A helical minibinder against proteasome assembly chaperone 3

The starting design was a 90-residue minibinder that laid its first two helices across a surface of proteasome assembly chaperone 3 from Baetidae, made mostly of strands and bordered by loops. All structures and outcomes here were computed by modelling, and none was measured in an experiment.

Target sequence: MIGRGKLSSRTTADVKLNSIMIDDSIEPTTVNKPTKKQENGVIFSKPINGLHTDFFINSYTDRYFIIITQTGSIGTLLSVEKDTTRVEKEVAEVYTIKVLLGKDEEDVHTAARFLAGQLDLPKPILFSFCVKDLGINVLKSILQTLKEHLN

Starting binder sequence: DEEERSQLSFLLRMLRQFAKALEKAARELKEQEDDDDTEEQRKILKEIAEILLKTVEEVKERLEEMGIDTSEADEIESMLRELIEELESM

In silico complex, binder last:
């Protein structure tokens, strides 16, 4: 099979899924008030840098699942794992990021690495991001919000 | 209460979007020739579906605790279970 087996479709699956998700009629959902006190299985909303943002945070036996959306759409789904490795006789922590659905863009990689590194959670994280601007001020606000709901 | 009911409805709508996106991705993967890349993509889609299924099951438990109808959650659960079976048979 000439040319078939090389480089064929990592991008194809992601791109097709992105197009579908964006075009599916996603109804805006209004979840207005933060719900506090529950560390697992919490759903709430708050403005992040002036934009309504919906959060879902849950802990499973093997990982966390965190949704952060400003549009009611699922956006990019990615997995973040912390690996401990040895480099020159020292222990180092490395974060492995894998985009599972949606666009594989640098800003979601940066966001996932920043959030995971600062949260320092004991299990892998499955993130769903649909945030218009993943700049540092937005990320810091998201981080503070996540810290308030994660221990 | 009404706020928690609204929040669970939001989460179910998100989960339905995930399920539909995975169904389309699986359908498109089925149309491709089998190779190492398509097999890896199949495994990834299945892992995601299983995580979503766990999430739907938890939402369903919460709805039951609140005495709220679980029909929407049941539909999404059925979508995900069928999707997982389809991915296993590919």
């Amino acid at each position: 099979m000439i040319g078939r087996g090389k480089l064929s479709s990592r991008t194809t699956a992601d791109v097709k899924l992105n197009s579908i998700m964006i075009d599916d009629s996603i109804e805006p959902t209004t979840v207005n008030k933060p719900t506090k006190k529950q560390e697992n299985g919490v759903i709430f909303s708050k403005p992040i840098n002036g934009l309504h943002t919906d959060f879902f945070i849950n802990s499973y036996t093997d990982r966390y699942f965190i949704i952060i959306t400003q549009t009611g759409s699922i956006g990019t789904l990615l997995s973040v794992e912390k690996d401990t490795t040895r480099v020159e006789k020292e222990v180092a922590e490395v974060y492995t990021i894998k985009v599972l659905l949606g666009k594989d863009e640098e800003d979601v990689h940066t966001a996932a690495r920043f959030l995971a590194g600062q949260l320092d959670l004991p299990k892998p994280i499955l993130f769903s991001f649909c945030v218009k601007d993943l700049g540092i001020n937005v990320l810091k606000s998201i981080l503070q919000t996540l810290k308030e709901h994660l221990n | 209460d009404e706020e928690e009911r609204s929040q669970l409805s939001f989460l179910l709508r998100m989960l339905r979007q995930f399920a539909k996106a995975l169904e389309k991705a699986a359908r498109e993967l089925k149309e491709q020739e089998d190779d190492d890349d398509t097999e890896e993509q199949r495994k990834i889609l299945k892992e995601i579906a299983e995580i979503l299924l766990k999430t739907v099951e938890e939402v369903k438990e919460r709805l039951e605790e609140m005495g709220i109808d679980t029909s929407e959650a049941d539909e999404i659960e059925s979508m995900l279970r069928e999707l997982i079976e389809e991915l296993e048979s590919m």

The binder's first helix set F10, L11, M14 and F18 against a largely nonpolar stretch of the target that included I43, F56, F65, I67 and I74, while binder Q7 and Q17 hydrogen-bonded to the target backbone. The second helix reached target L77, L100 and L126 and ran on toward Y60 and N58. Each variant below was made from the running best, initially this design.

The first variant was Q17E/E58A. Binder Q17 had hydrogen-bonded to the backbone of target G72 and rested on I74, and binder E58 had bonded to target N58. Against the running best, the variant was predicted to bind much more weakly. The binder shifted, E17 only grazed target I74, and A58 made no lasting contact. Losing polar anchors on both helices may have been the cost.

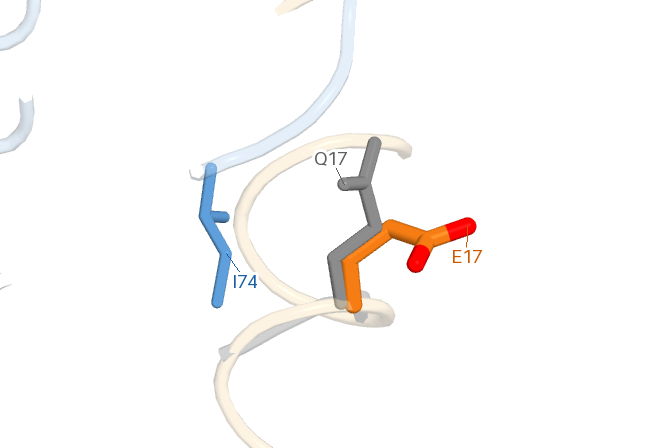
Q17E beside target I74, with the old binder laid onto the new pose; in the close-ups the old side chain is gray, the new one orange and target residues blue. Throughout, dashed lines are the polar contacts of just the one model drawn; some don't hold up in repeat predictions, and the text doesn't count them.

In F18Y/K54M, the old F18 had nestled among target F65, I67, I74, L77 and S128, and K54 had leaned on target Y60. Predicted binding went sharply down. Y18 kept the nonpolar contacts and hydrogen-bonded to target S128, and M54 still met Y60, but the binder moved, bringing its E47 near the like-charged target D62. That repulsion, or a hydroxyl in a greasy pocket, may have outweighed the new bond.

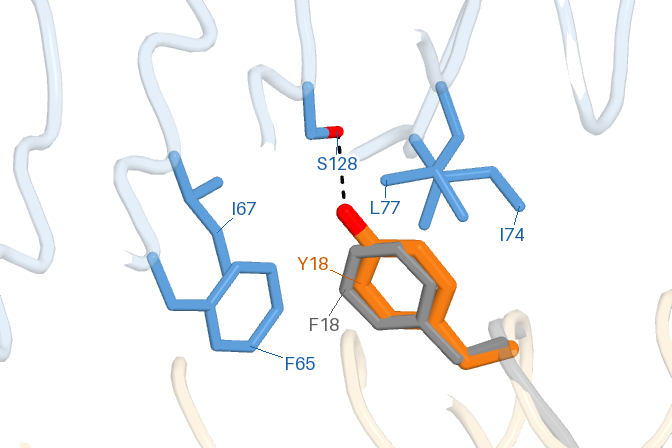
F18Y among target F65, I67, I74, L77 and S128, with the old binder laid onto the new pose.

Q17M/L45M replaced the glutamine bonded to target G72 and a leucine with no regular target contact. The effect on predicted binding was about neutral. In a shifted pose, M17 lay against target S73 and I74, and M45 reached target L7. Added packing perhaps made up for the lost hydrogen bond.

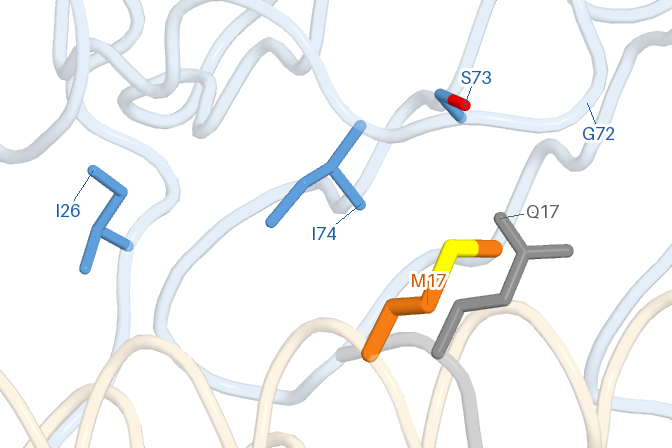
Q17M near target I26, G72, S73 and I74.

F10Y/E33Q changed the ring that sat on target D54 and T69, along with a loop residue that had no steady partner. The computed verdict was a large loss. The binder could no longer be placed reliably, so there were no new contacts to read. With position 33 outside the interface, the tyrosine hydroxyl was the likelier cause.

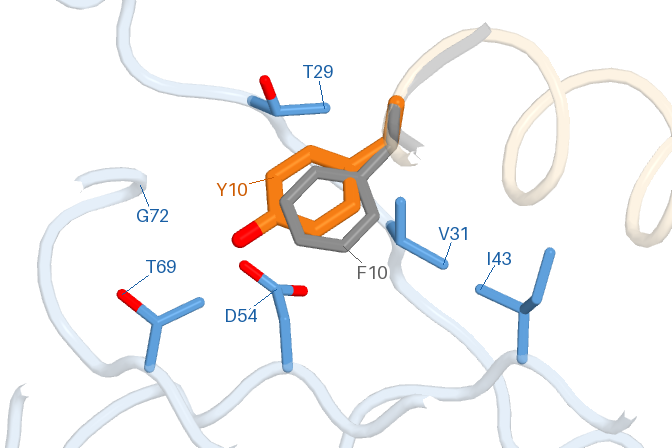
F10Y near target I43, D54 and T69, with the variant laid onto the earlier design's pose.

Q17T/L52W altered the contact with target G72 and I74 and the leucine touching target F65. It produced far weaker predicted binding, and the binder's position became uncertain. Threonine may have been too short to replace glutamine's contacts, or tryptophan too bulky beside target F65.

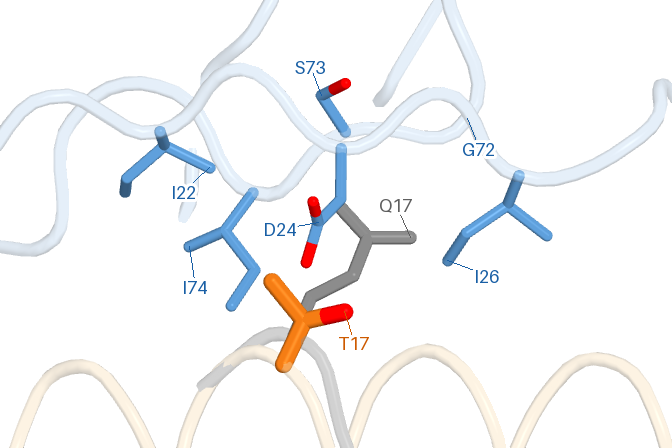
Q17T near target G72, S73 and I74.

Next came Q32M/T55I. Binder Q32, in a loop, had no stable target contact, whereas T55 touched target F56 and hydrogen-bonded to Y60. With these swapped in, the design ended up a much weaker binder in the prediction. The pose changed, M32 stayed free, and I55 met target F56, Y60 and F65. Isoleucine has no hydroxyl, and its extra packing apparently did not repay the missing bond.

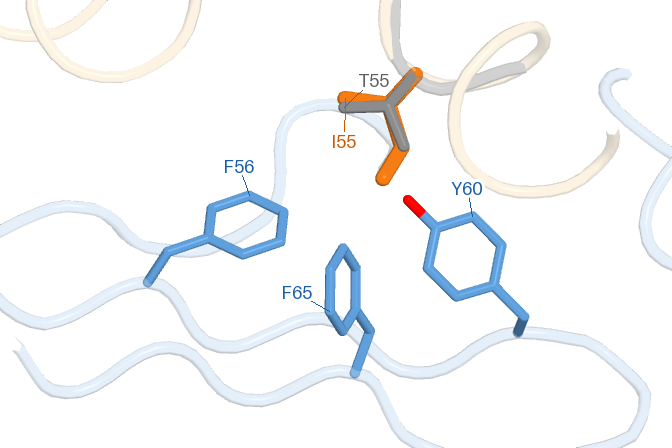
T55I against target F56, Y60 and F65, with the old binder laid onto the new pose.

F10V/I51L replaced the ring over target D54 and T69 and the isoleucine against target R63, F65 and L126. Compared with the running best, this variant was expected to bind far more weakly. V10 merely brushed target D54. L51 touched target Y60 and R63, bonding to Y60 through its backbone, but left F65 and L126. The binder slid and its Q17 lost the bond to target G72, suggesting that thinner packing had unsettled both helices.

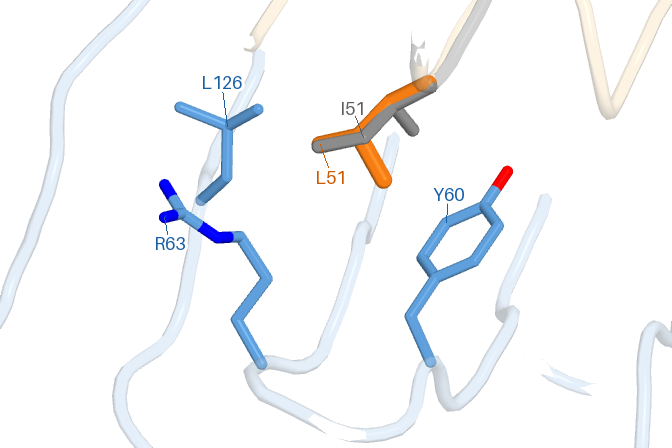
I51L near target Y60, R63 and L126, with the old binder laid onto the new pose.

F18Q/L45Y took the ring out of the pocket around target F65, I67 and L77 and enlarged an unengaged leucine. Modelled binding fell steeply. Q18 made only a hydrogen bond to target S128, and Y45 skimmed target L100. As the binder moved, its Q7 gained target F44 and S45, while its M14 lost I74. As with tyrosine, bonding to S128 seemed a poor substitute for a wholly nonpolar occupant.

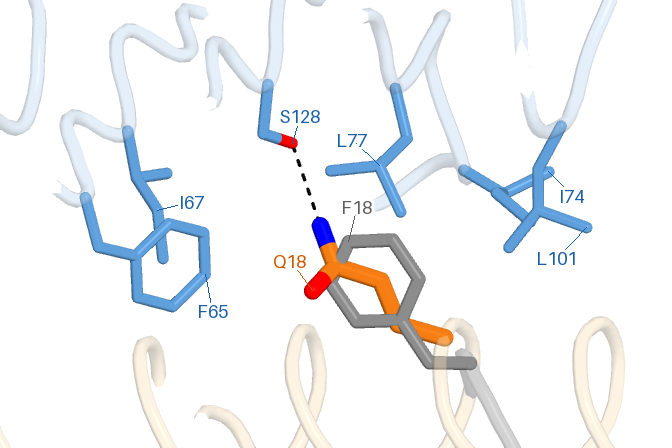
F18Q among target F65, I67, I74, L77 and S128.

D35S/E58Q changed a loop residue with no steady contact and the glutamate bonded to target N58. The predicted effect on binding was favorable, and this became the running best. S35 remained unengaged. In an adjusted pose, Q58 kept the bond to target N58 and added one to the backbone of E39. An amide can donate hydrogen bonds and avoids negative charge near that target glutamate, which may explain the gain, although D35S could have contributed.

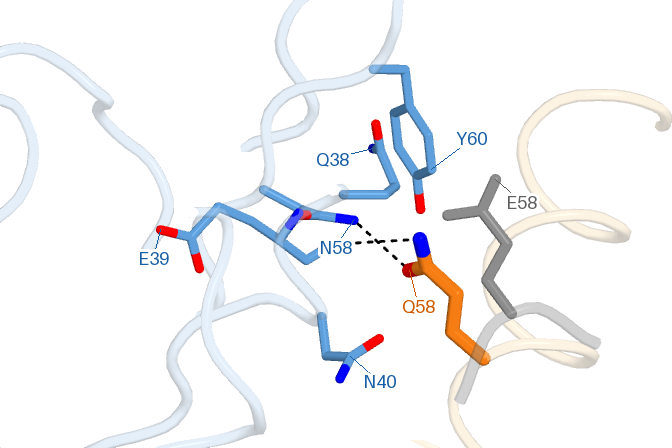
E58Q near target E39, N40, N58 and Y60.

In Q7K/K20L, the old Q7 had rested on target I43 and bonded to its backbone, while K20 had no regular partner. The computed verdict was roughly neutral. Despite a shift in pose, K7 made the same contacts and L20 stayed free. Lysine, also a long hydrogen-bond donor, could apparently do glutamine's job.

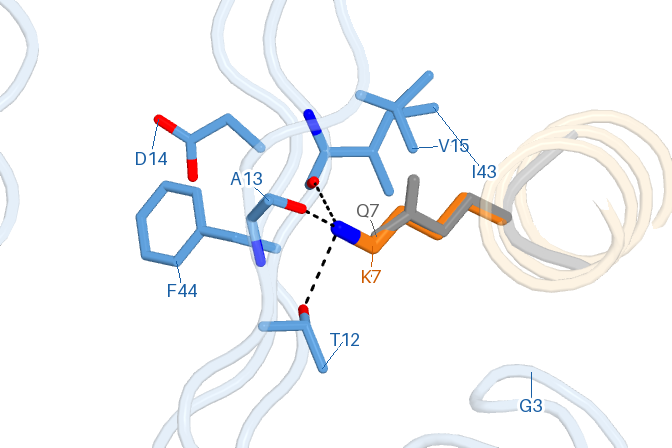
Q7K beside target I43 and F44, with the old binder laid onto the new pose.

L8I/E47I replaced residues that only brushed target I43 and R63, respectively. This produced much weaker modelled binding. The binder moved, I8 still grazed target I43, and I47 had no lasting contact. Such small contact changes do not explain so large a loss.

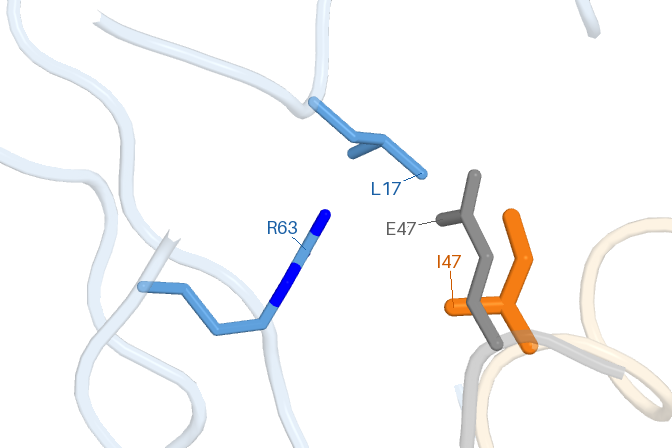
E47I near target L17 and R63.

L11I/M14N changed the leucine on target I43 and F56 and the methionine spanning target I67, T69 and the loop around G72. The swap left a far weaker predicted binder, with no dependable placement. A short, polar asparagine would cover that patch poorly, and isoleucine's branching might also have disturbed the fit.

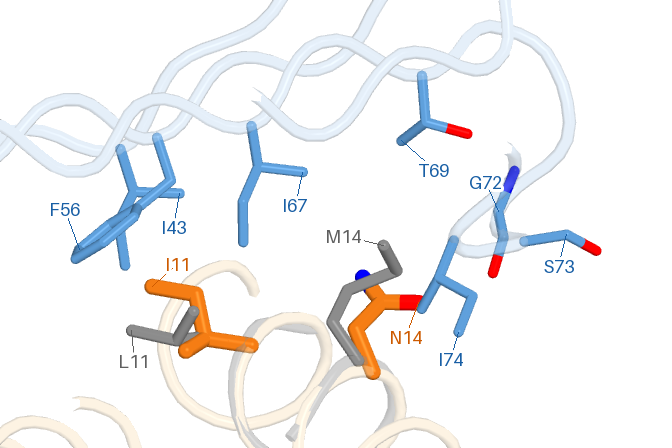
M14N and L11I near target I43, F56, I67, T69 and I74, with the variant laid onto the earlier design's pose.

E3Q/L11F paired an unengaged glutamate with that same leucine. Relative to the running best, the variant was predicted to bind much more weakly, and again its position was unresolved. Both replacements at binder position 11 thus accompanied large losses, suggesting that the space by target I43 and F56 suited leucine's shape.

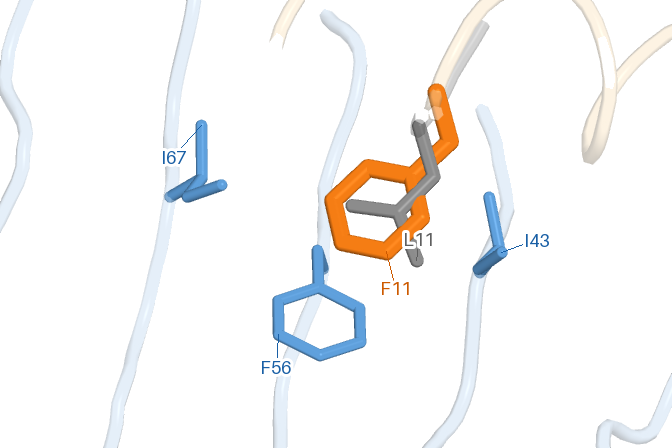
L11F near target I43, F56 and I67, with the variant laid onto the earlier design's pose.

Then came F10W/I51V. In the running best, F10 touched target I43, D54 and T69, and I51 touched target Y60, R63, F65 and L126. Predicted binding went up, and both replacements were carried forward. The binder resettled, V51 kept isoleucine's partners, and W10 extended its reach to target F55, F56 and I67. The broad indole probably covered surface that valine could not, without tyrosine's projecting hydroxyl, though its effect was not separated from that of I51V.

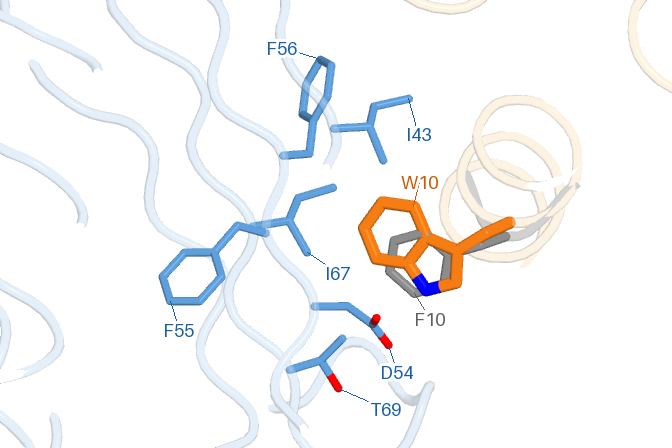
F10W against target I43, D54, F55, F56, I67 and T69.

S6R/Q7K changed a serine with no steady contact and revisited the glutamine at target I43. Its computed effect on binding was about neutral. R6 found no partner, and K7 again preserved the backbone bond and the packing. The binder shifted and its W10 lost target F55 and T69, hinting that those particular contacts were dispensable.

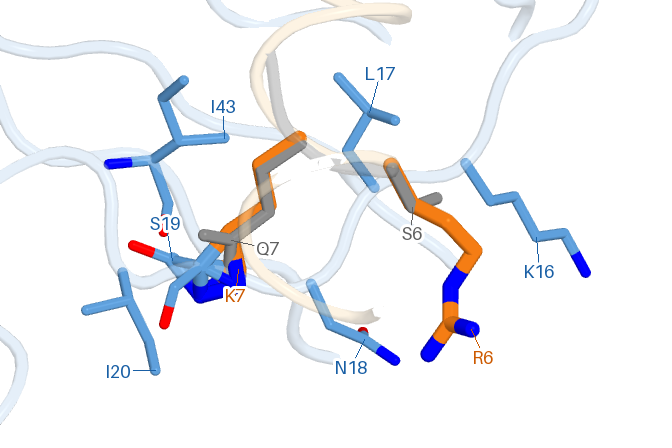
Q7K and S6R near target L17, N18, S19 and I43, with the old binder laid onto the new pose.

L8E/I48F replaced the leucine skimming target I43 and the isoleucine on target L77 and L100. The predicted verdict was essentially neutral. E8 still brushed target I43, while F48 kept L77 and traded L100 for L126. One nonpolar contact seemed to stand in for another.

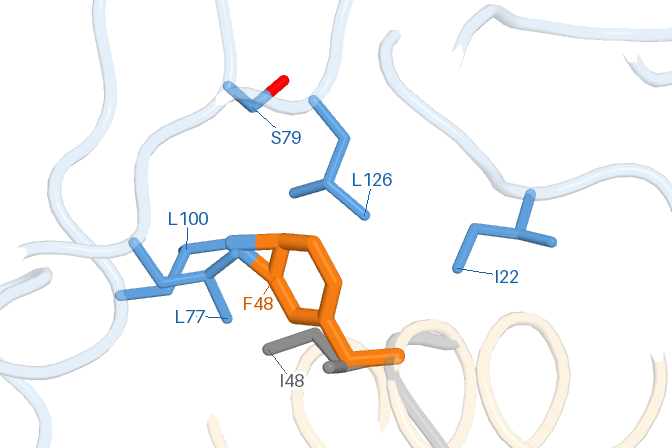
I48F near target L77, L100 and L126, with the old binder laid onto the new pose.

F18D/Q58E put acids in place of the ring in the pocket by target F65 and I67 and the amide bonded to target N58. The result was far weaker predicted binding, with no trustworthy pose. Burying a charge among nonpolar residues is costly, and the variant also undid a replacement from an earlier gain, so both may have mattered.

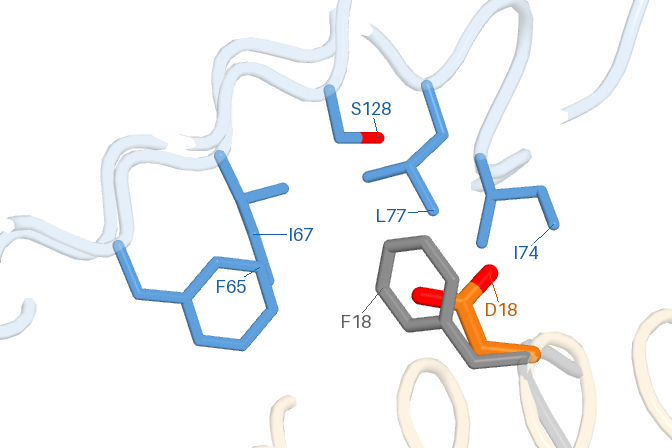
F18D among target F65, I67, I74, L77 and S128, with the variant laid onto the earlier design's pose.

The best design overall carried F10W/D35S/I51V/E58Q and was predicted to bind far better than the start, with a confidently modelled interface. In its final model, binder Q58 still bonded to target N58, though no longer to E39. Binder E40 formed a salt bridge with target K98, and binder E65 lay near the like-charged target E39.

Final binder sequence: DEEERSQLSWLLRMLRQFAKALEKAARELKEQEDSDDTEEQRKILKEIAEVLLKTVEQVKERLEEMGIDTSEADEIESMLRELIEELESM

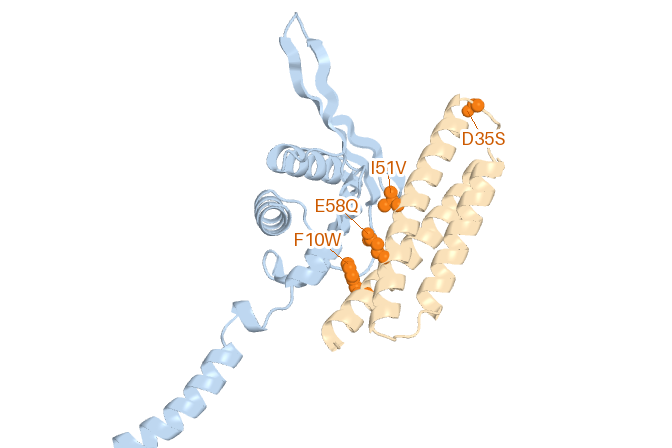
The final complex, with the target pale blue, the binder pale orange and side chains that differ from the start as orange spheres.

For this target, the predictions favor a nonpolar core on the binder's first helix: tryptophan at 10 over target I43 and F56, leucine at 11, methionine at 14, and phenylalanine at 18 in the pocket of target F65, I67, I74 and L77. On the second helix they favor valine or isoleucine at 51, isoleucine or phenylalanine at 48, and leucine at 52. Around this core they favor hydrogen bonds from glutamine or lysine at 7 to the target I43 backbone, threonine at 55 to target Y60, and glutamine at 58 to target N58. Position 17 appears to suit a long, uncharged side chain, either glutamine or methionine.

Because replacements came in pairs, each preference remains an inference. The predictions argue against polar or charged groups at binder positions 14 and 18, valine or tyrosine at 10, reshaping the leucine at 11, giving up the hydroxyl at 55, and bringing acidic side chains close to target E39 or D62.